# Interface edits in a minibinder against an Rrf2 family protein

Target, an Rrf2 family protein: MNSDFCVAVHGLVYLKHKNDMVPSEELAKNICTNPARVRKVMARLKRAGLVQTKEGKVGGYSSVEKAGDITLYRIAEALSIRFVDASWRSGDSDMSCLIASGMAEVMNGIYLELNGLCLDKLKQITVGEVEKQLFSRKRKGEAK

Starting binder: DEDDEDDEDEEDNAEIAIELRLQAKYLARYGLRKVKRPGNRRRFKRLVRQGYRALRQRPPNLKRASRAISQAYSLIGN

In silico complex, binder last:
């Protein structure tokens, strides 16, 4: 789900910025979503080693060591995100027409290539870089 | 055999249950003293107990637990 991708990126940047344990309710308030959705996203991130939980005064989640080096690719991978995909395929592989029987495989190949390009781009973007962009707006980098 | 829940969610649900148990423990240990109004303190205690009860169900009722714990959290400072 692409919207879960945004929740994850937002959550990881917020956790890095807070540099402390953050409850799912605080994350949800900042992201503008509900705590159950945050928990589902964070569960997948934790399984991939991108966030941690531990017993503490607050409960919730915290960033891992060197969280700023986490690529958006690793986040997409943890969430099994396909940015270019279609649930429907035209044609029918059992038909004798080469167009009708072959189109789904050809389109699958095109979608795979496009997804590969998206993922390659995400390997170049880190949580730290997203954080930097966000805070450069605060320092008037936006104006000049 | 409903089609709205899959076996592949089981690992996610285990992680969600872990976080909910940690937050329930935090609320039980530290949260009550941060609730100001007496009526809210009574409601807070009830909500935390409801969260624990939901987490003890087999399988844990994560929707009910999440709702109860989030409502209890919202009473902190009020």
């Amino acid at each position: 789900m692409n919207s879960d991708f945004c929740v994850a990126v937002h959550g990881l940047v917020y956790l890095k910025h807070k540099n402390d344990m953050v409850p799912s309710e605080e994350l949800a308030k900042n992201i503008c979503t509900n705590p159950a959705r945050v928990r589902k996203v964070m569960a997948r991130l934790k399984r991939a080693g991108l966030v941690q939980t531990k017993e503490g005064k607050v409960g919730g989640y915290s960033s891992v060591e060197k969280a700023g080096d986490i690529t958006l690719y690793r986040i997409a991978e943890a969430l099994s995100i396909r940015f270019v995909d279609a649930s429907w395929r035209s044609g029918d592989s059992d038909m004798s027409c080469l167009i009708a029987s072959g189109m789904a495989e050809v389109m699958n190949g095109i979608y795979l290539e496009l997804n590969g390009l998206c993922l390659d781009k995400l390997k170049q973007i880190t949580v730290g870089e997203v954080e930097k962009q966000l805070f450069s707006r605060k320092r008037k980098g936006e104006a000049k | 055999d409903e089609d709205d829940e899959d076996d592949e969610d089981e690992e996610d649900n285990a992680e969600i249950a872990i976080e909910l148990r940690l937050q329930a423990k935090y609320l039980a240990r530290y949260g009550l003293r941060k609730v100001k109004r007496p009526g809210n303190r009574r409601r807070f205690k009830r909500l935390v107990r409801q969260g624990y009860r939901a987490l003890r169900q087999r399988p844990p009722n994560l929707k009910r637990a999440s709702r109860a714990i989030s409502q209890a959290y919202s009473l902190i400072g009020n």

Nothing here is measured: all structures and outcomes are computed predictions.

## 1. E11K and Y30F

Placed in the starting binder, which is the first parent, E11K and Y30F seem unfavorable to predicted binding. Binder E11 forms a salt bridge with target R47, and binder Y30 rests against target K57. The mutant has no reliable pose, but lysine may repel the arginine that glutamate attracts. Neither edit is kept.

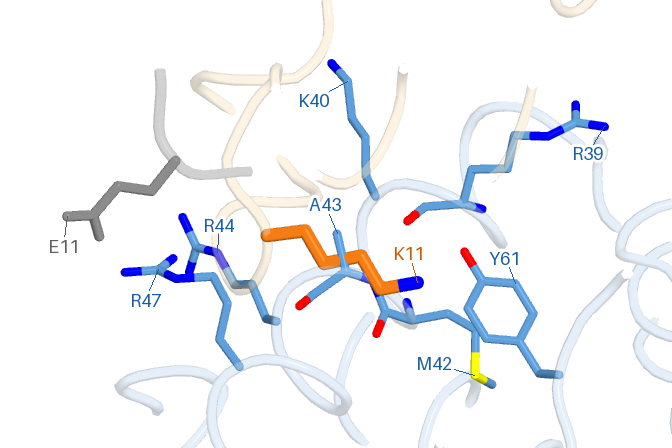
E11K overlaid on the parent's pose, with the old side chain gray, the new one orange, and target residues including R44 and R47 blue. These views use one predicted model apiece and draw its polar contacts as dashes; the text follows the consensus of the predictions, so the two can differ.

## 2. Q23E and S70D

The predicted effect of Q23E and S70D on binding is favorable. Both original residues hydrogen-bond to target E25, and Q23 also to target R39. Both new carboxylates form salt bridges with R39, while E23 hydrogen-bonds to target S24 and D70 meets target P35. Charge pairing around R39 plausibly explains the gain, although binder E19 loses its own bridge there. This mutant becomes the parent.

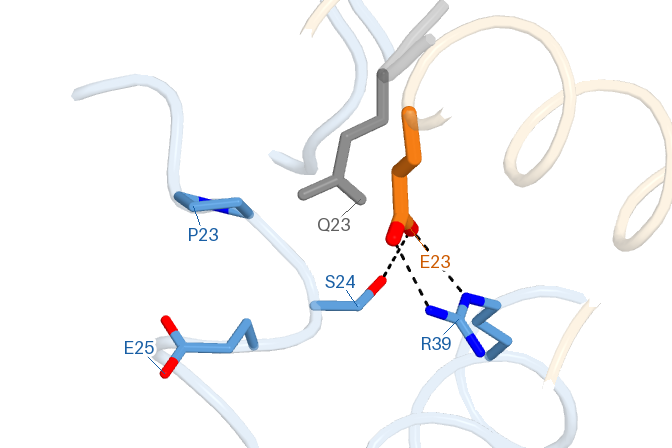
Q23E beside target P23, S24, E25 and R39.

## 3. E15W, E23Q and K25Y

Computed scoring of E15W, E23Q and K25Y places the mutant far below the parent, which is retained. The edits remove the charges that pair binder E15 with target K46 and binder E23 with target R39, whereas binder K25 only grazes the target. The lost bridges are a likely cause, but the mutant cannot be positioned with confidence.

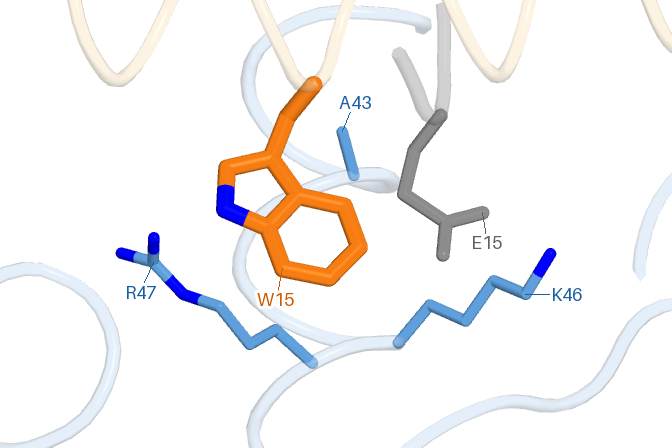
E15W with target A43, K46 and R47.

## 4. E19V, L22Y and S66G

In the parent, E19V, L22Y and S66G seem strongly favorable to predicted binding. The pose shifts. V19 gives up the glutamate's hydrogen bond to the target G60 backbone and nestles against target T53 and Y61. Y22 lies along target T53, K54 and E55, whereas leucine meets V58 and G59. G66 loses the serine's hydrogen bond to target R39. A compact nonpolar residue beside a broad ring may fit these loops better, though no edit is tested alone. All three pass into the new parent.

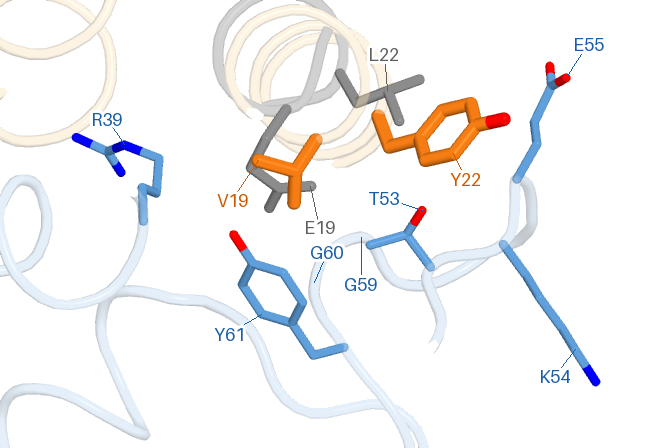
E19V and L22Y near target T53, K54, E55 and Y61.

## 5. A17L and Y73M

The modelled effect of A17L and Y73M is about neutral. Binder position 17 makes no lasting target contact in either form. Methionine at 73 covers target P23 and E25 as tyrosine does, suggesting that this contact needs no ring. The parent is unchanged.

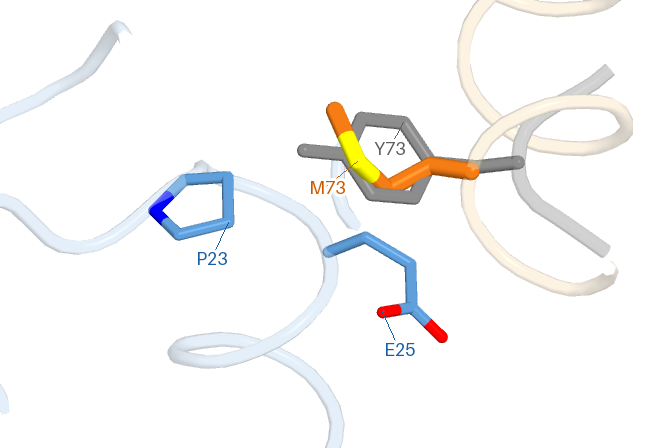
Y73M beside target P23 and E25.

## 6. E15R, V19Y and E23T

Prediction places the mutant carrying E15R, V19Y and E23T far below the parent. The binder adopts a different pose, with R15 near the like-charged target R44, Y19 against target E77, S80 and I81, and T23 brushing target L119. Losing the bridges to target K46 and R39 while enlarging the valine may make the original site untenable. The edits are discarded.

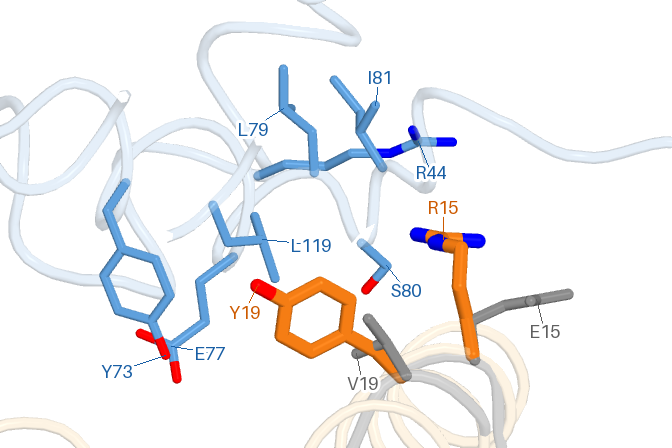
V19Y and E15R, with the parent overlaid on the new pose, near target R44, E77, S80 and I81.

## 7. D12E, K25R and Y26L

Together, D12E, K25R and Y26L appear highly unfavorable to predicted binding. The longer acid at 12 keeps its bridge to target R44 but loses R47. R25 fails to reproduce the lysine's bridge to target E55, and L26 meets target P23 instead of K57 and V58. Conserving charge evidently does not guarantee the same pairing. The parent stands.

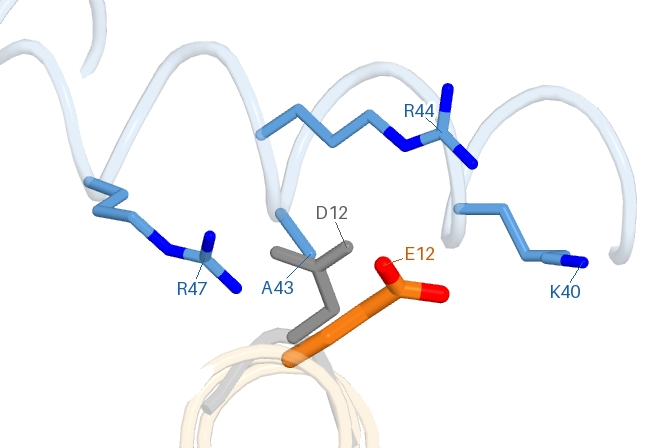
D12E with target K40, A43, R44 and R47.

## 8. E15L and L20E

The computed effect of E15L and L20E is severely detrimental. The first removes the acid paired with target K46, and the second replaces a leucine lying against target R39. No dependable pose emerges, but another carboxylate may be poorly tolerated where binder E23 and D70 already engage R39. Both edits are dropped.

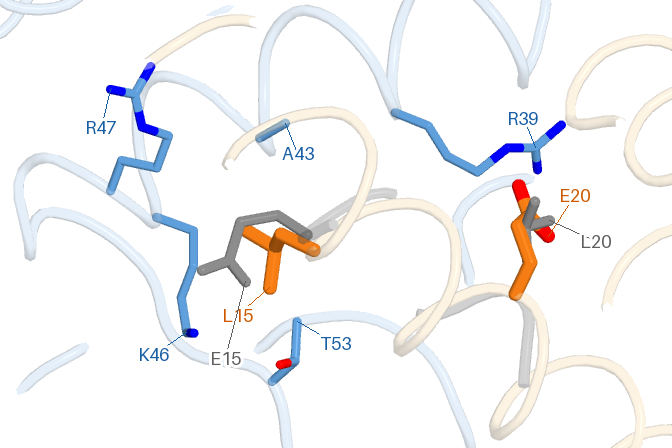
E15L and L20E overlaid on the parent's pose, near target R39, A43 and K46.

## 9. N13K and S74R

Computed scoring of N13K and S74R places the mutant above the parent. Where serine has no stable partner, R74 reaches target E25 and forms a salt bridge. Binder position 13 stays clear of the target, so the bridge is the more apparent explanation, although the edits are not separated. Binder E23 also gains contact with target P23, while binder Y30 leaves target K57. This mutant becomes the parent.

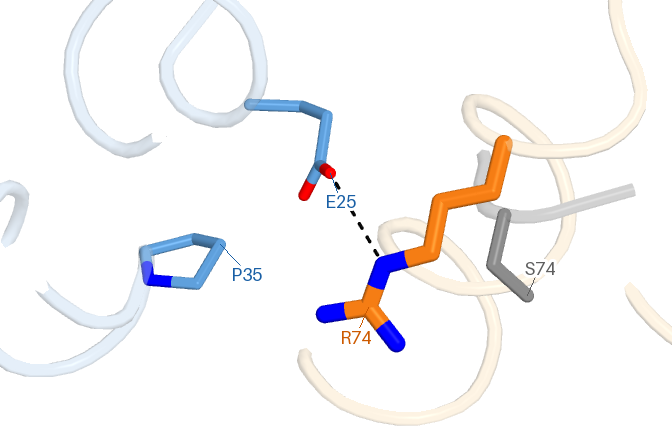
S74R with target E25 and P35.

## 10. D9T, A14R and Y52R

D9T, A14R and Y52R seem inconsequential for predicted binding. T9 only skims target R47, with which D9 forms a salt bridge, and binder positions 14 and 52 make no persistent contact. The bridge may be dispensable because binder E11 and D12 also pair with R47. The parent is retained.

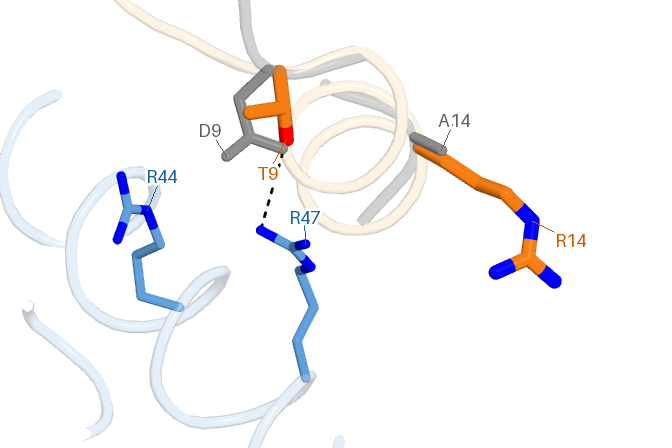
D9T and A14R with target R44 and R47.

## 11. E8L and D9T

The expected effect of E8L and D9T on binding is roughly neutral. L8 gains a contact with target K40, while T9 again forfeits the R47 bridge and binder D12 leaves target A43. These changes may be minor or may offset each other. Neither edit is adopted.

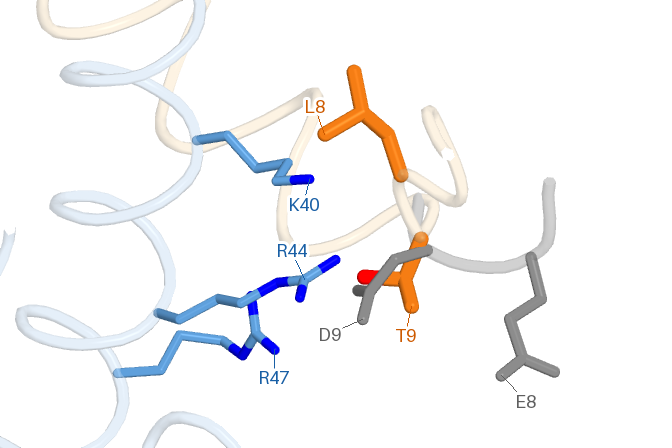
E8L and D9T, with the parent overlaid on the new pose, near target K40, R44 and R47.

## 12. D12E and R74A

Modelling of D12E and R74A ranks the mutant below the parent, which stays. E12 retains bridges to target R44 and R47 here, but leans on R44 rather than A43 and R47. Alanine at 74 is too short to reach target E25. Either change could contribute to the decline.

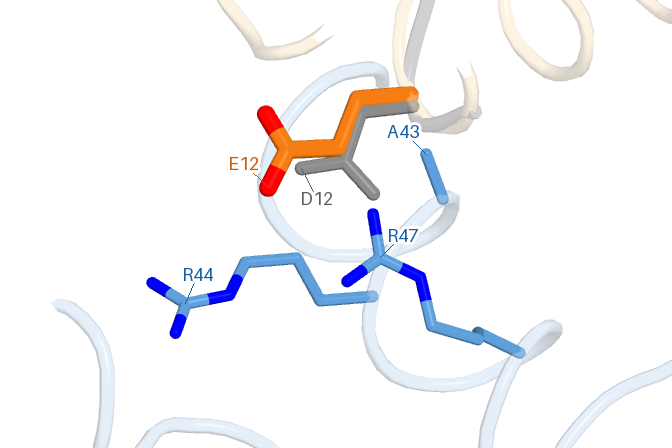
D12E beside target A43, R44 and R47.

## 13. D9S, A14R and Y73M

D9S, A14R and Y73M appear to matter little for predicted binding. S9 loses the bridge to target R47, R14 finds no steady partner, and binder E8 picks up a bridge to target K40. M73 still covers target P23 and E25 but lacks the tyrosine's hydrogen bond to the target V58 backbone, which thus seems nonessential. The parent is unchanged.

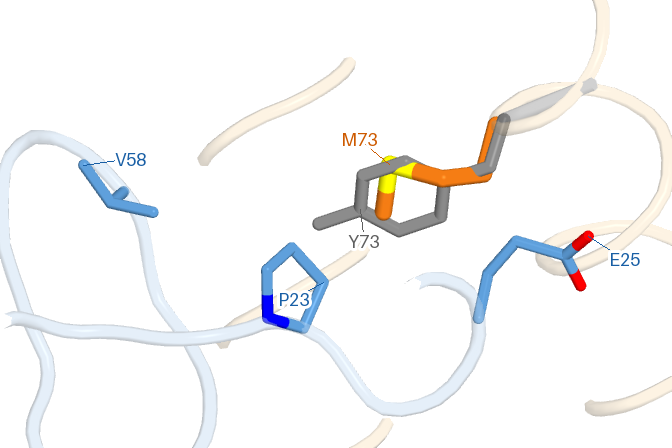
Y73M with target P23, E25 and V58.

## 14. G66N and R74S

The predicted effect of G66N and R74S is about neutral. Unlike glycine, N66 rests on target A36 and hydrogen-bonds to target R39, while S74 gives up the bridge to target E25. The new contacts may compensate for that loss, or the bridge may be worth little alone. Neither edit is carried forward.

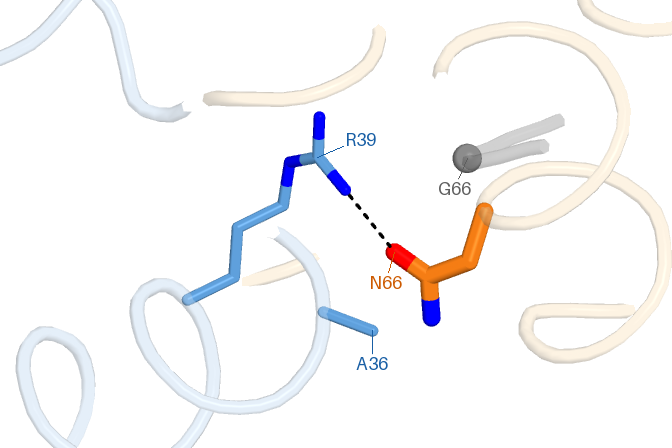
G66N beside target A36 and R39.

## 15. D9I and L20F

Computed scoring of D9I and L20F puts the mutant far below the parent, without a trustworthy pose. Other mutants tolerate losing the bridge from binder D9 to target R47, so suspicion falls on L20F, whose rigid ring may not fit where leucine meets target R39. A cost from isoleucine is not excluded. The parent stands.

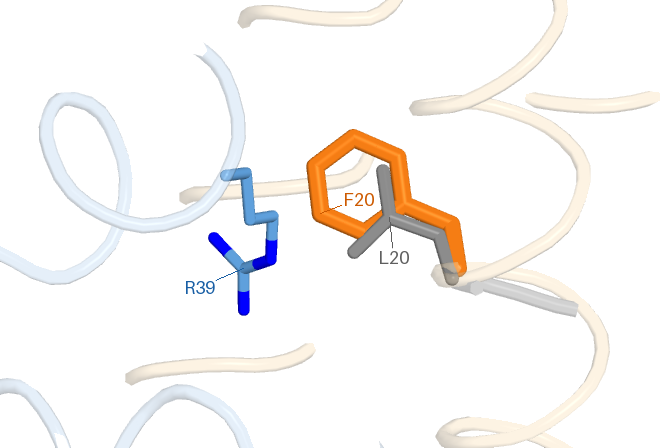
L20F with target R39.

## 16. D9Y, E11Q and D70K

D9Y, E11Q and D70K seem strongly unfavorable to predicted binding. Two acids paired with target R47 disappear, and a third, paired with target R39, turns positive. Although binder D70 sits near the like-charged target E25, its attraction to R39 may matter more. The mutant's pose is too uncertain to confirm this, and the edits are discarded.

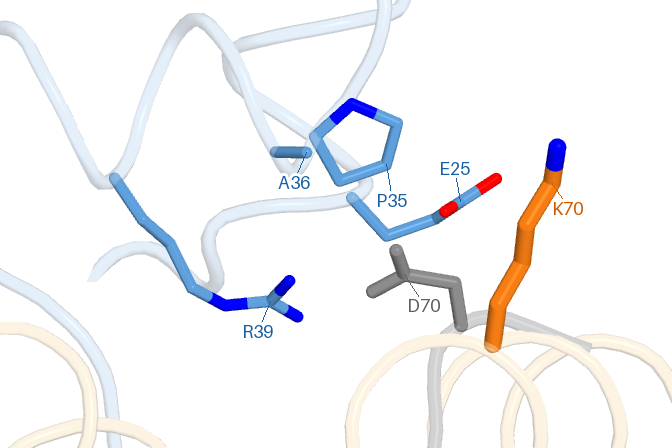
D70K with target E25, P35, A36 and R39.

## 17. D9K and Y22E

The modelled effect of D9K and Y22E is highly detrimental. K9 loses touch with target R47. E22 abandons the tyrosine's contacts with target T53 and K54 and sets a negative charge beside target E55. Reduced packing and repulsion probably both contribute. The parent is retained.

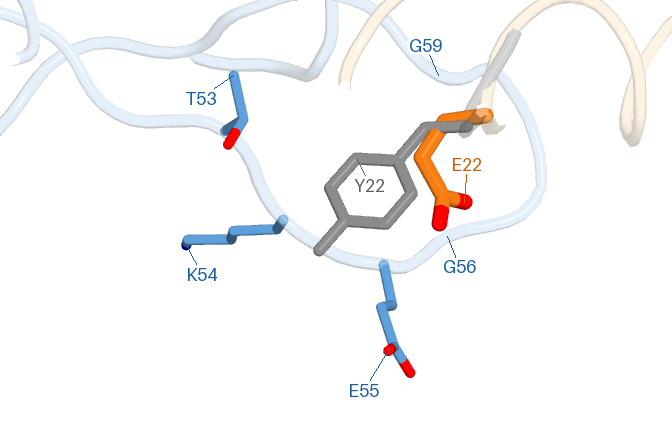
Y22E near target T53, K54 and E55.

## 18. E15K and Y26H

Prediction ranks the mutant with E15K and Y26H far below the parent. K15 lies against target A43, K46 and R47, but cannot form the glutamate's bridge to K46. The smaller H26 keeps target V58 and loses K57. A positive charge on this basic patch is a plausible liability, alongside reduced loop coverage. Neither edit is kept.

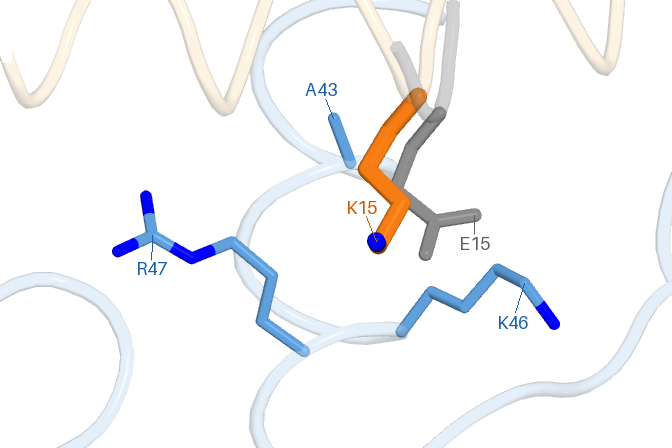
E15K with target A43, K46 and R47.

## Final design and target preferences

The best design carries Q23E, S70D, E19V, L22Y, S66G, N13K and S74R, from mutants 2, 4 and 9. It is predicted to bind far better than the starting binder, with a confidently modelled interface.

Final binder: DEDDEDDEDEEDKAEIAIVLRYEAKYLARYGLRKVKRPGNRRRFKRLVRQGYRALRQRPPNLKRAGRAIDQAYRLIGN

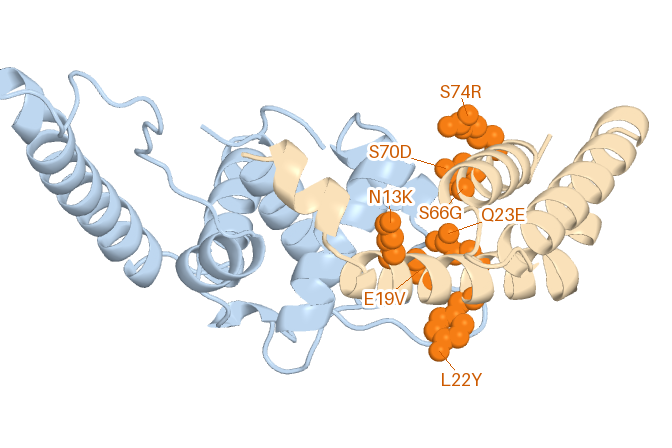
The final complex, with the target pale blue, the binder pale orange, and side chains that differ from the start as orange spheres.

The predictions favor binder acids facing the target's basic helix: E11 and D12 at target R47, D12 also at R44, E15 at K46, and D70 at R39. Binder I16 and L20 add aliphatic packing against R39. Along the target's loops, they favor a compact nonpolar residue at binder position 19 and tyrosines at 22 and 26. Binder E23 supplies hydrogen bonds to target S24, while binder K25 and R74 pair with target E55 and E25, respectively.

Binder positions 8, 14, 17, 52 and 73 appear tolerant of the replacements tried, and position 9 accepts small polar residues. The predictions disfavor removing or reversing the negative charge at 11, 15, 23 or 70, lengthening D12, replacing L20, shrinking Y26, and placing a large ring at 19 or an acid at 22. Because every mutant combines edits, these preferences for individual positions remain inferences.